Designing a minibinder against a Marinobacter host attachment protein

How does a small protein grip a surface where charged, polar and greasy side chains lie close together? Every polar group it covers gives up water and needs a new partner, and the shapes must still match. That is the problem posed by our target, the host attachment protein of an unclassified Marinobacter, possibly represented here by a single domain. All structures and binding effects that follow are computed predictions, not laboratory measurements.

The target sequence is: MNKWVLVADSSRARVFQMPQPRGDLEELTTMVNPAARLKEHDLVSDSPGAHGDGAMAGRHRMPQKNTARSIANREFAREIAQWLRQAHNENRFDALVIVAAPHFLGELRPELDEQVRQMVTEEMSLDITRASPSEIAATLARHQ

We start from this 84-residue minibinder: MKLVAEIDLNNLSDEDWDILADFAAKHDAKFIVEYDKDNAEALIFEKKDGSKVVATVYKDGKSVLSGEDALIGIKNGTLYLFED

Structure prediction before any mutation:
């Protein structure tokens, strides 16, 4: 059984292999959201030819669910989901634990395809992406 | 162009990940790192147009850059990031 742990927030996604039944997490991959550290103005002005400025006069609609940051985070979630689908198609894991910061878990869950979703054994809404592998392992042990 | 970062691919720190995230954000690109146990094996810089630059660090200490980008260089396992 290859059990993987995804630990993610809107800035990074870290993938670990969890040894069975216990042991230290082994980090396999890190993906980075390119938009995670941009300020709002940087997100809407990505090139001289891009025109979202006049229509986005700052107060076009409130509350706006589709802000440039929200769109960028959703795109990152979609890339994580695609990467997991590829890994599942290659038979690299058959069980998945998802640990994600609360708002990002909501962005990520809809993007997972059904085949990957069926491999998910546990989801945790925790913001621990910057934690050490040993701290992550300890957190997982407390929630099992 | 000016040098903005030197990152030792043999020993990536959390601060190095922040630098990579900032660089990716500024260039509308992404970084993916595939590990070989104790060291980064391959850092993949993928631009929005789908072009890729891959910096590979081998266990014998060699490093190779495949693909072209004026903003990225590698020498002796160190990744060099530039800005205009």
């Amino acid at each position: 059984m290859n059990k993987w742990v995804l630990v993610a927030d809107s800035s990074r996604a870290r993938v670990f292999q969890m040894p069975q039944p216990r042991g230290d997490l082994e980090e396999l991959t890190t993906m980075v959201n390119p938009a995670a550290r941009l300020k709002e103005h940087d997100l809407v002005s990505d090139s001289p030819g891009a025109h979202g400025d006049g229509a986005m006069a700052g107060r076009h609609r409130m509350p706006q669910k589709n802000t440039a940051r929200s769109i960028a985070n959703r795109e990152f979630a979609r890339e994580i989901a695609q990467w997991l689908r590829q890994a599942h198609n290659e038979n690299r894991f058959d069980a998945l634990v998802i640990v994600a910061a609360p708002h990002f878990l909501g962005e990520l869950r809809p993007e997972l395809d059904e085949q990957v979703r069926q491999m998910v054994t546990e989801e945790m809404s925790l913001d621990i992406t910057r934690a050490s592998p040993s701290e992550i392992a300890a957190t997982l042990a407390r929630h099992q | 162009m000016k040098l903005v970062a030197e990152i030792d691919l043999n020993n990536l720190s959390d601060e190095d990940w922040d630098i990579l995230a900032d660089f990716a954000a500024k260039h509308d690109a992404k970084f993916i790192v595939e590990y070989d146990k104790d060291n980064a094996e391959a850092l993949i810089f993928e631009k929005k147009d789908g072009s890729k630059v891959v910096a590979t660090v081998y266990k014998d200490g060699k490093s190779v850059l495949s693909g072209e980008d004026a903003l990225i260089g590698i020498k002796n396992g160190t990744l060099y990031l530039f800005e205009d």

The starting design has no reliably predicted position on the target. We compare each variant with the best design so far, the incumbent.

We begin with Ile32Tyr, in the binder's second strand, which is expected to leave affinity about the same. The tyrosine only grazes target Thr30, so its larger ring seems to add little. The starting design stays.

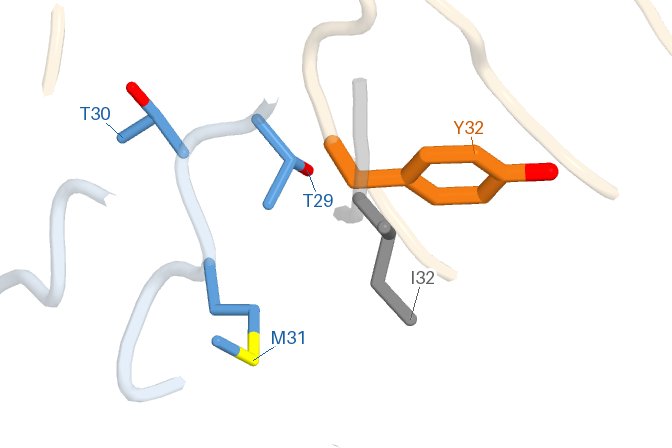
Ile32Tyr near target Thr29, Thr30 and Met31, with the old side chain gray, the new one orange and target residues blue. Throughout, dashed lines are the polar contacts of just the one model drawn; a bond that most other predictions lack is treated as absent in the text.

Asp14Asn, in the binder's first helix, is expected to enhance affinity greatly. The binder now takes a defined position, with Asn14 hydrogen bonding to target Arg12 and to the backbone of target Arg130, while resting against that residue. An acid might seem the natural partner for arginines, but an amide can donate hydrogen bonds as well as accept them, which may suit the backbone here. This variant becomes the incumbent.

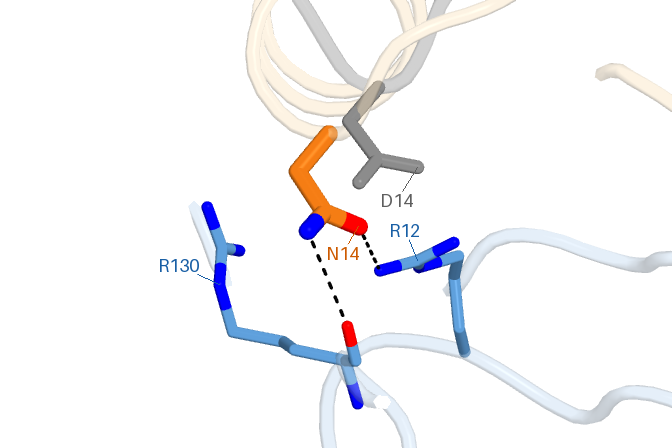
Asp14Asn with target Arg12 and Arg130.

Further along that helix, Ala21Gly is expected to make little difference. Alanine leans on target Arg37, whereas glycine just brushes Val32, Pro34 and Arg37. The methyl group appears dispensable, but the incumbent stands.

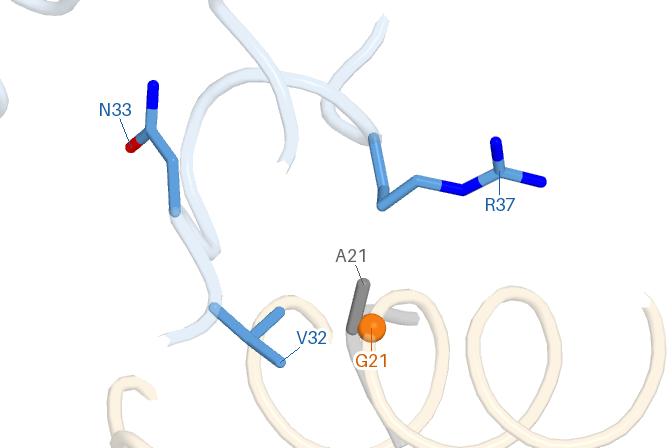
Ala21Gly beside target Val32, Asn33 and Arg37.

Asn14Gln is expected to reduce affinity sharply. Glutamine keeps the amide, yet the binder loses its defined placement. The extra methylene probably carries the amide past the spot where it can engage target Arg12 and Arg130 together.

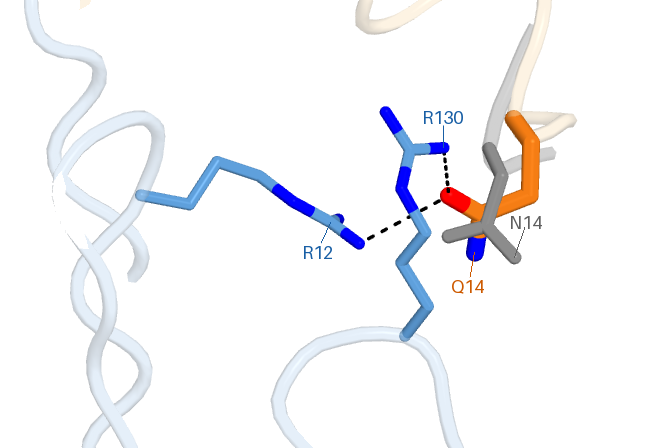
Asn14Gln with target Arg12 and Arg130.

Next comes Ala24Met, also in the first helix, and it is expected to hurt. Methionine presses on target Pro34, which alanine hardly reaches. Binder Phe31 also gains contact with target Val32, and binder Val33 a backbone hydrogen bond to target Thr29. These gains do not explain the setback, and alanine stays.

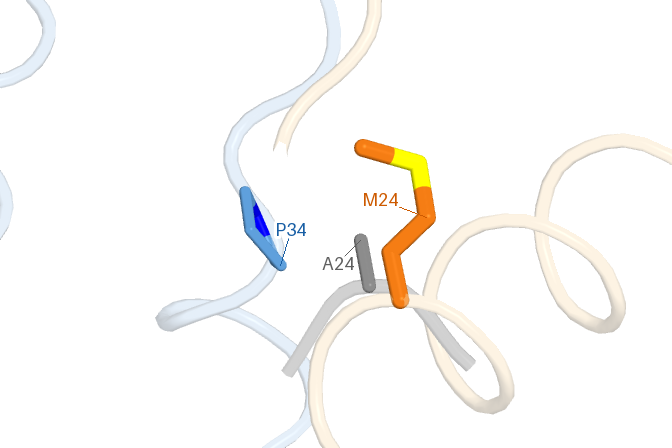
Ala24Met beside target Pro34.

In the second strand, Phe31Glu is expected to hurt badly. Phe31 pairs its backbone with that of target Val32, but with glutamate no dependable complex emerges. Glutamate has the same backbone groups, so the side chain presumably matters, perhaps by supporting the strand or suiting a nonpolar neighbor.

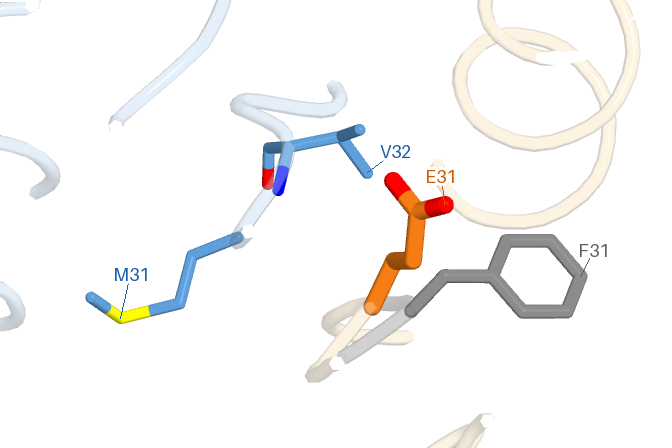
Phe31Glu, laid onto the earlier design's pose, with target Met31 and Val32.

With Asn14Thr, the change is expected to reduce affinity greatly, and the binder's position becomes uncertain. Threonine can form hydrogen bonds, but its short, branched side chain probably cannot bridge target Arg12 and Arg130 as asparagine does.

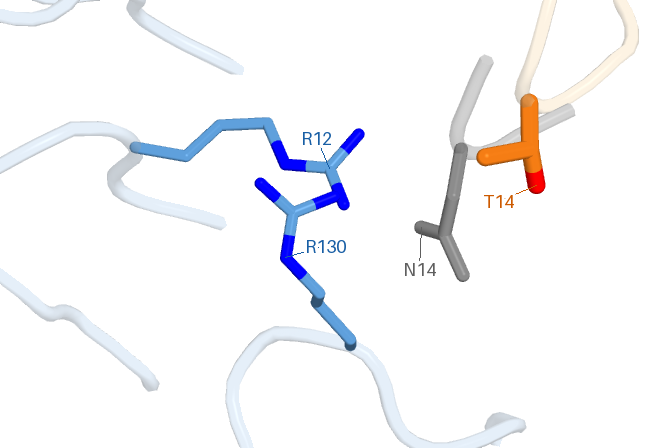
Asn14Thr with target Arg12 and Arg130.

The pair Asn14Ser/Asn39Lys is expected to hurt severely, leaving no trustworthy placement. Binder Asn39, in the third strand, has no lasting contact with the target in the incumbent. Losing the Asn14 hydrogen bonds is therefore the likelier cause, though this variant cannot separate the changes.

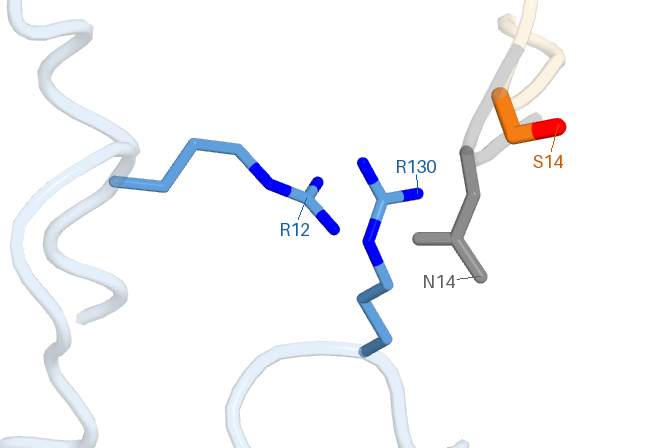
Asn14Ser with target Arg12 and Arg130.

Asn14Tyr is expected to reduce affinity steeply, and again the complex is ill defined. The ring likely holds its hydroxyl too far out to replace the amide's bonds to target Arg12 and Arg130. The incumbent still carries only Asp14Asn.

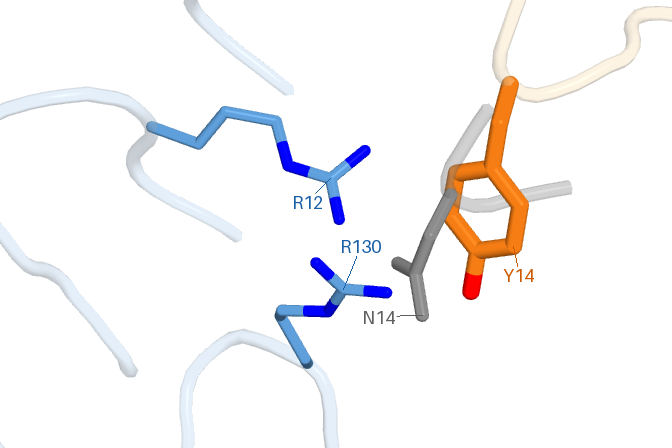
Asn14Tyr with target Arg12 and Arg130.

Now consider Ala21Val, which is expected to reduce affinity. Valine keeps the contact with target Arg37 and adds target Val32, which binder Phe31 now also leans on. However, binder Ala25 loses its hold on target Pro34 and Leu38. The branched side chain may prop the helix away from the surface, and it is not kept.

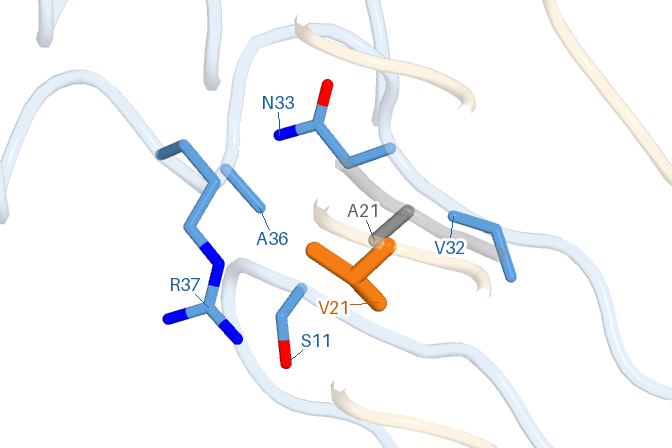
Ala21Val among target Ser11, Val32, Asn33, Ala36 and Arg37.

Ala24Thr is expected to hurt a great deal. Alanine only skims target Pro34, yet with threonine the binder has no clear resting place. So light a contact explains little, although threonine's branching may unsettle the helix.

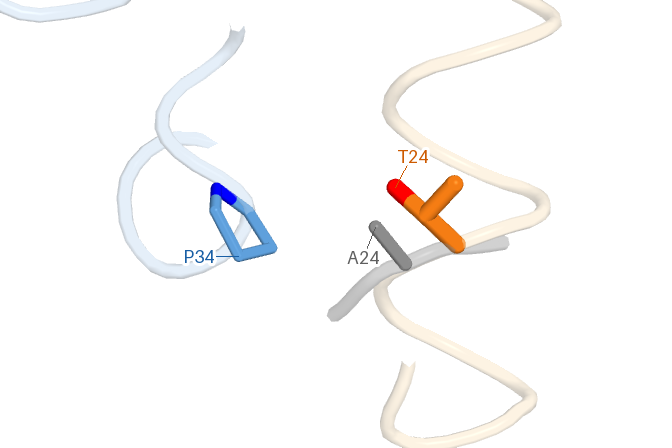
Ala24Thr beside target Pro34.

Trp17Phe, in the first helix, is expected to enhance affinity. Both rings lie against target Arg12, Thr30 and Val32, but with phenylalanine, binder Ala24 also settles onto target Pro34. The smaller ring may cover the same patch while letting the helix sit closer. It joins Asn14 in the incumbent.

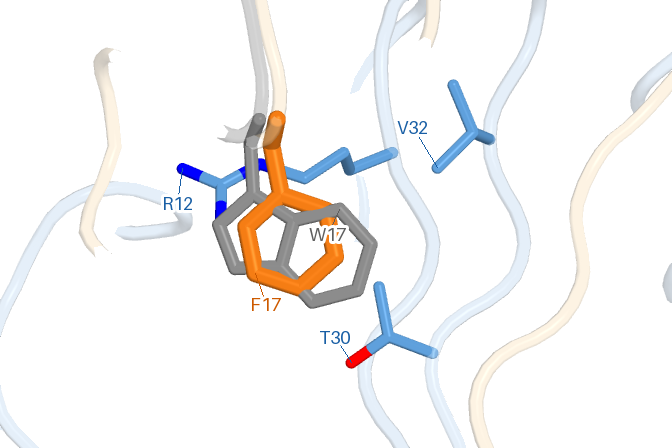
Trp17Phe with target Arg12, Thr30 and Val32.

Back in the second strand, Phe31Asn is expected to reduce affinity greatly. Both residues touch target Val32 and pair with its backbone, so the contacts do not account for the result. As with glutamate, a polar residue that favors strands less may be a poor substitute for the ring. Phe31 remains.

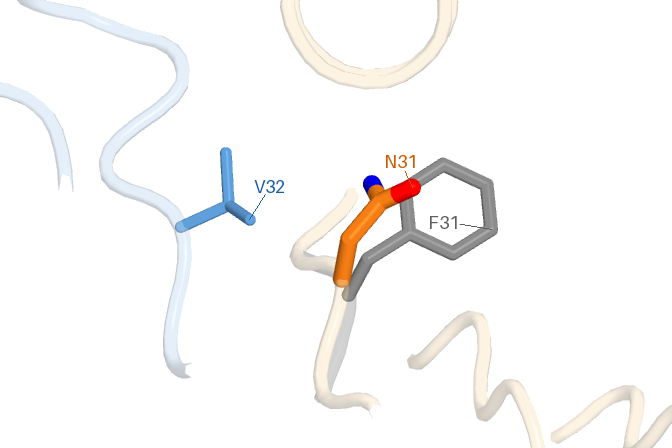
Phe31Asn beside target Val32.

Together, Ala21Gly/Leu43Val are expected to help. Glycine trades alanine's packing against target Arg37 for glancing contact with Val32, Pro34 and Arg37. Binder position 43, in the third strand, makes no sustained contact with the target either way. Glycine alone was neutral, but that was before Trp17Phe, so we cannot assign the credit. Both changes enter the incumbent.

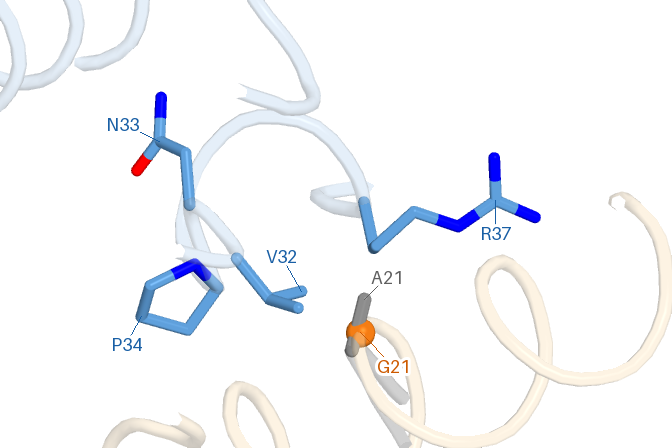
Ala21Gly with target Val32, Asn33, Pro34 and Arg37.

Gly21Gln is expected to hurt severely. Unlike glycine, glutamine hydrogen bonds to the side chain and backbone of target Ser11 and presses on Val32 and Arg37. But binder Phe17 loses contact with target Val32, binder Phe31 loses its backbone bond to that residue, and binder Tyr35 loses its hydrogen bond to target Thr30. Making room for glutamine seems to pry the interface apart, and glycine stays.

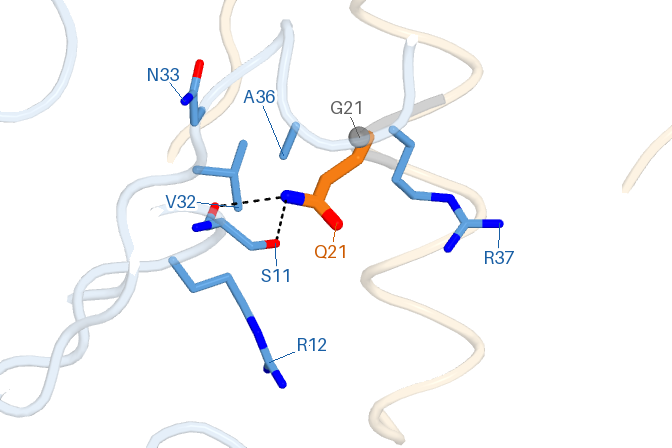
Gly21Gln among target Ser11, Arg12, Val32, Asn33, Ala36 and Arg37.

Ala29Gly, in the second strand, is expected to enhance affinity. Either residue scarcely meets target Pro34, so the contacts offer no explanation, though added backbone freedom might ease the strand's fit. This variant becomes the incumbent.

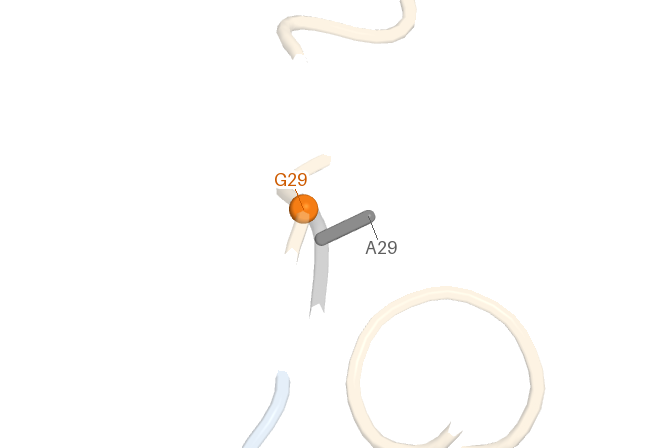
Ala29Gly, with no target residue close enough to be drawn.

The best design overall is thus Asp14Asn/Trp17Phe/Ala21Gly/Ala29Gly/Leu43Val. Its interface is confidently modelled, and its predicted binding is far better than that of the start.

Its sequence is: MKLVAEIDLNNLSNEDFDILGDFAAKHDGKFIVEYDKDNAEAVIFEKKDGSKVVATVYKDGKSVLSGEDALIGIKNGTLYLFED

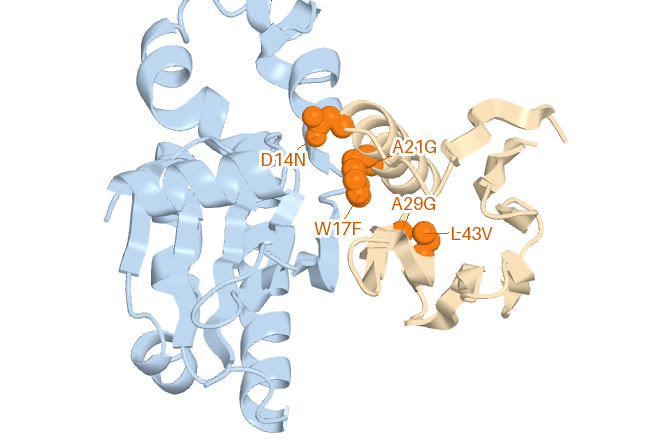
The final complex, with the target pale blue, the binder pale orange and side chains that differ from the start as orange spheres.

So what does this target want? The predictions favor a strand and a helix working together. Along the strand, binder Phe31, Val33 and Tyr35 pair their backbones with target Val32, Thr30 and Leu28, respectively. Binder Ile32 rests on target Met31, and binder Asp38, in a loop, hydrogen bonds to the backbone of target Glu27. Complementary charges add salt bridges, from binder Asp18, Asp22 and Lys30 to target Arg130, Arg37 and Glu79, in that order.

On the binder's helix, the predictions favor asparagine at 14 to bridge target Arg12 and Arg130, phenylalanine over tryptophan at 17, glycine or alanine at 21, and alanine at 24, which lies with Ala25 against target Pro34. In the strand they favor glycine at 29 and a nonpolar ring at 31. They disfavor every alternative tried at 14, glutamate or asparagine at 31, and added bulk at 21 or 24, even when that bulk makes new contacts.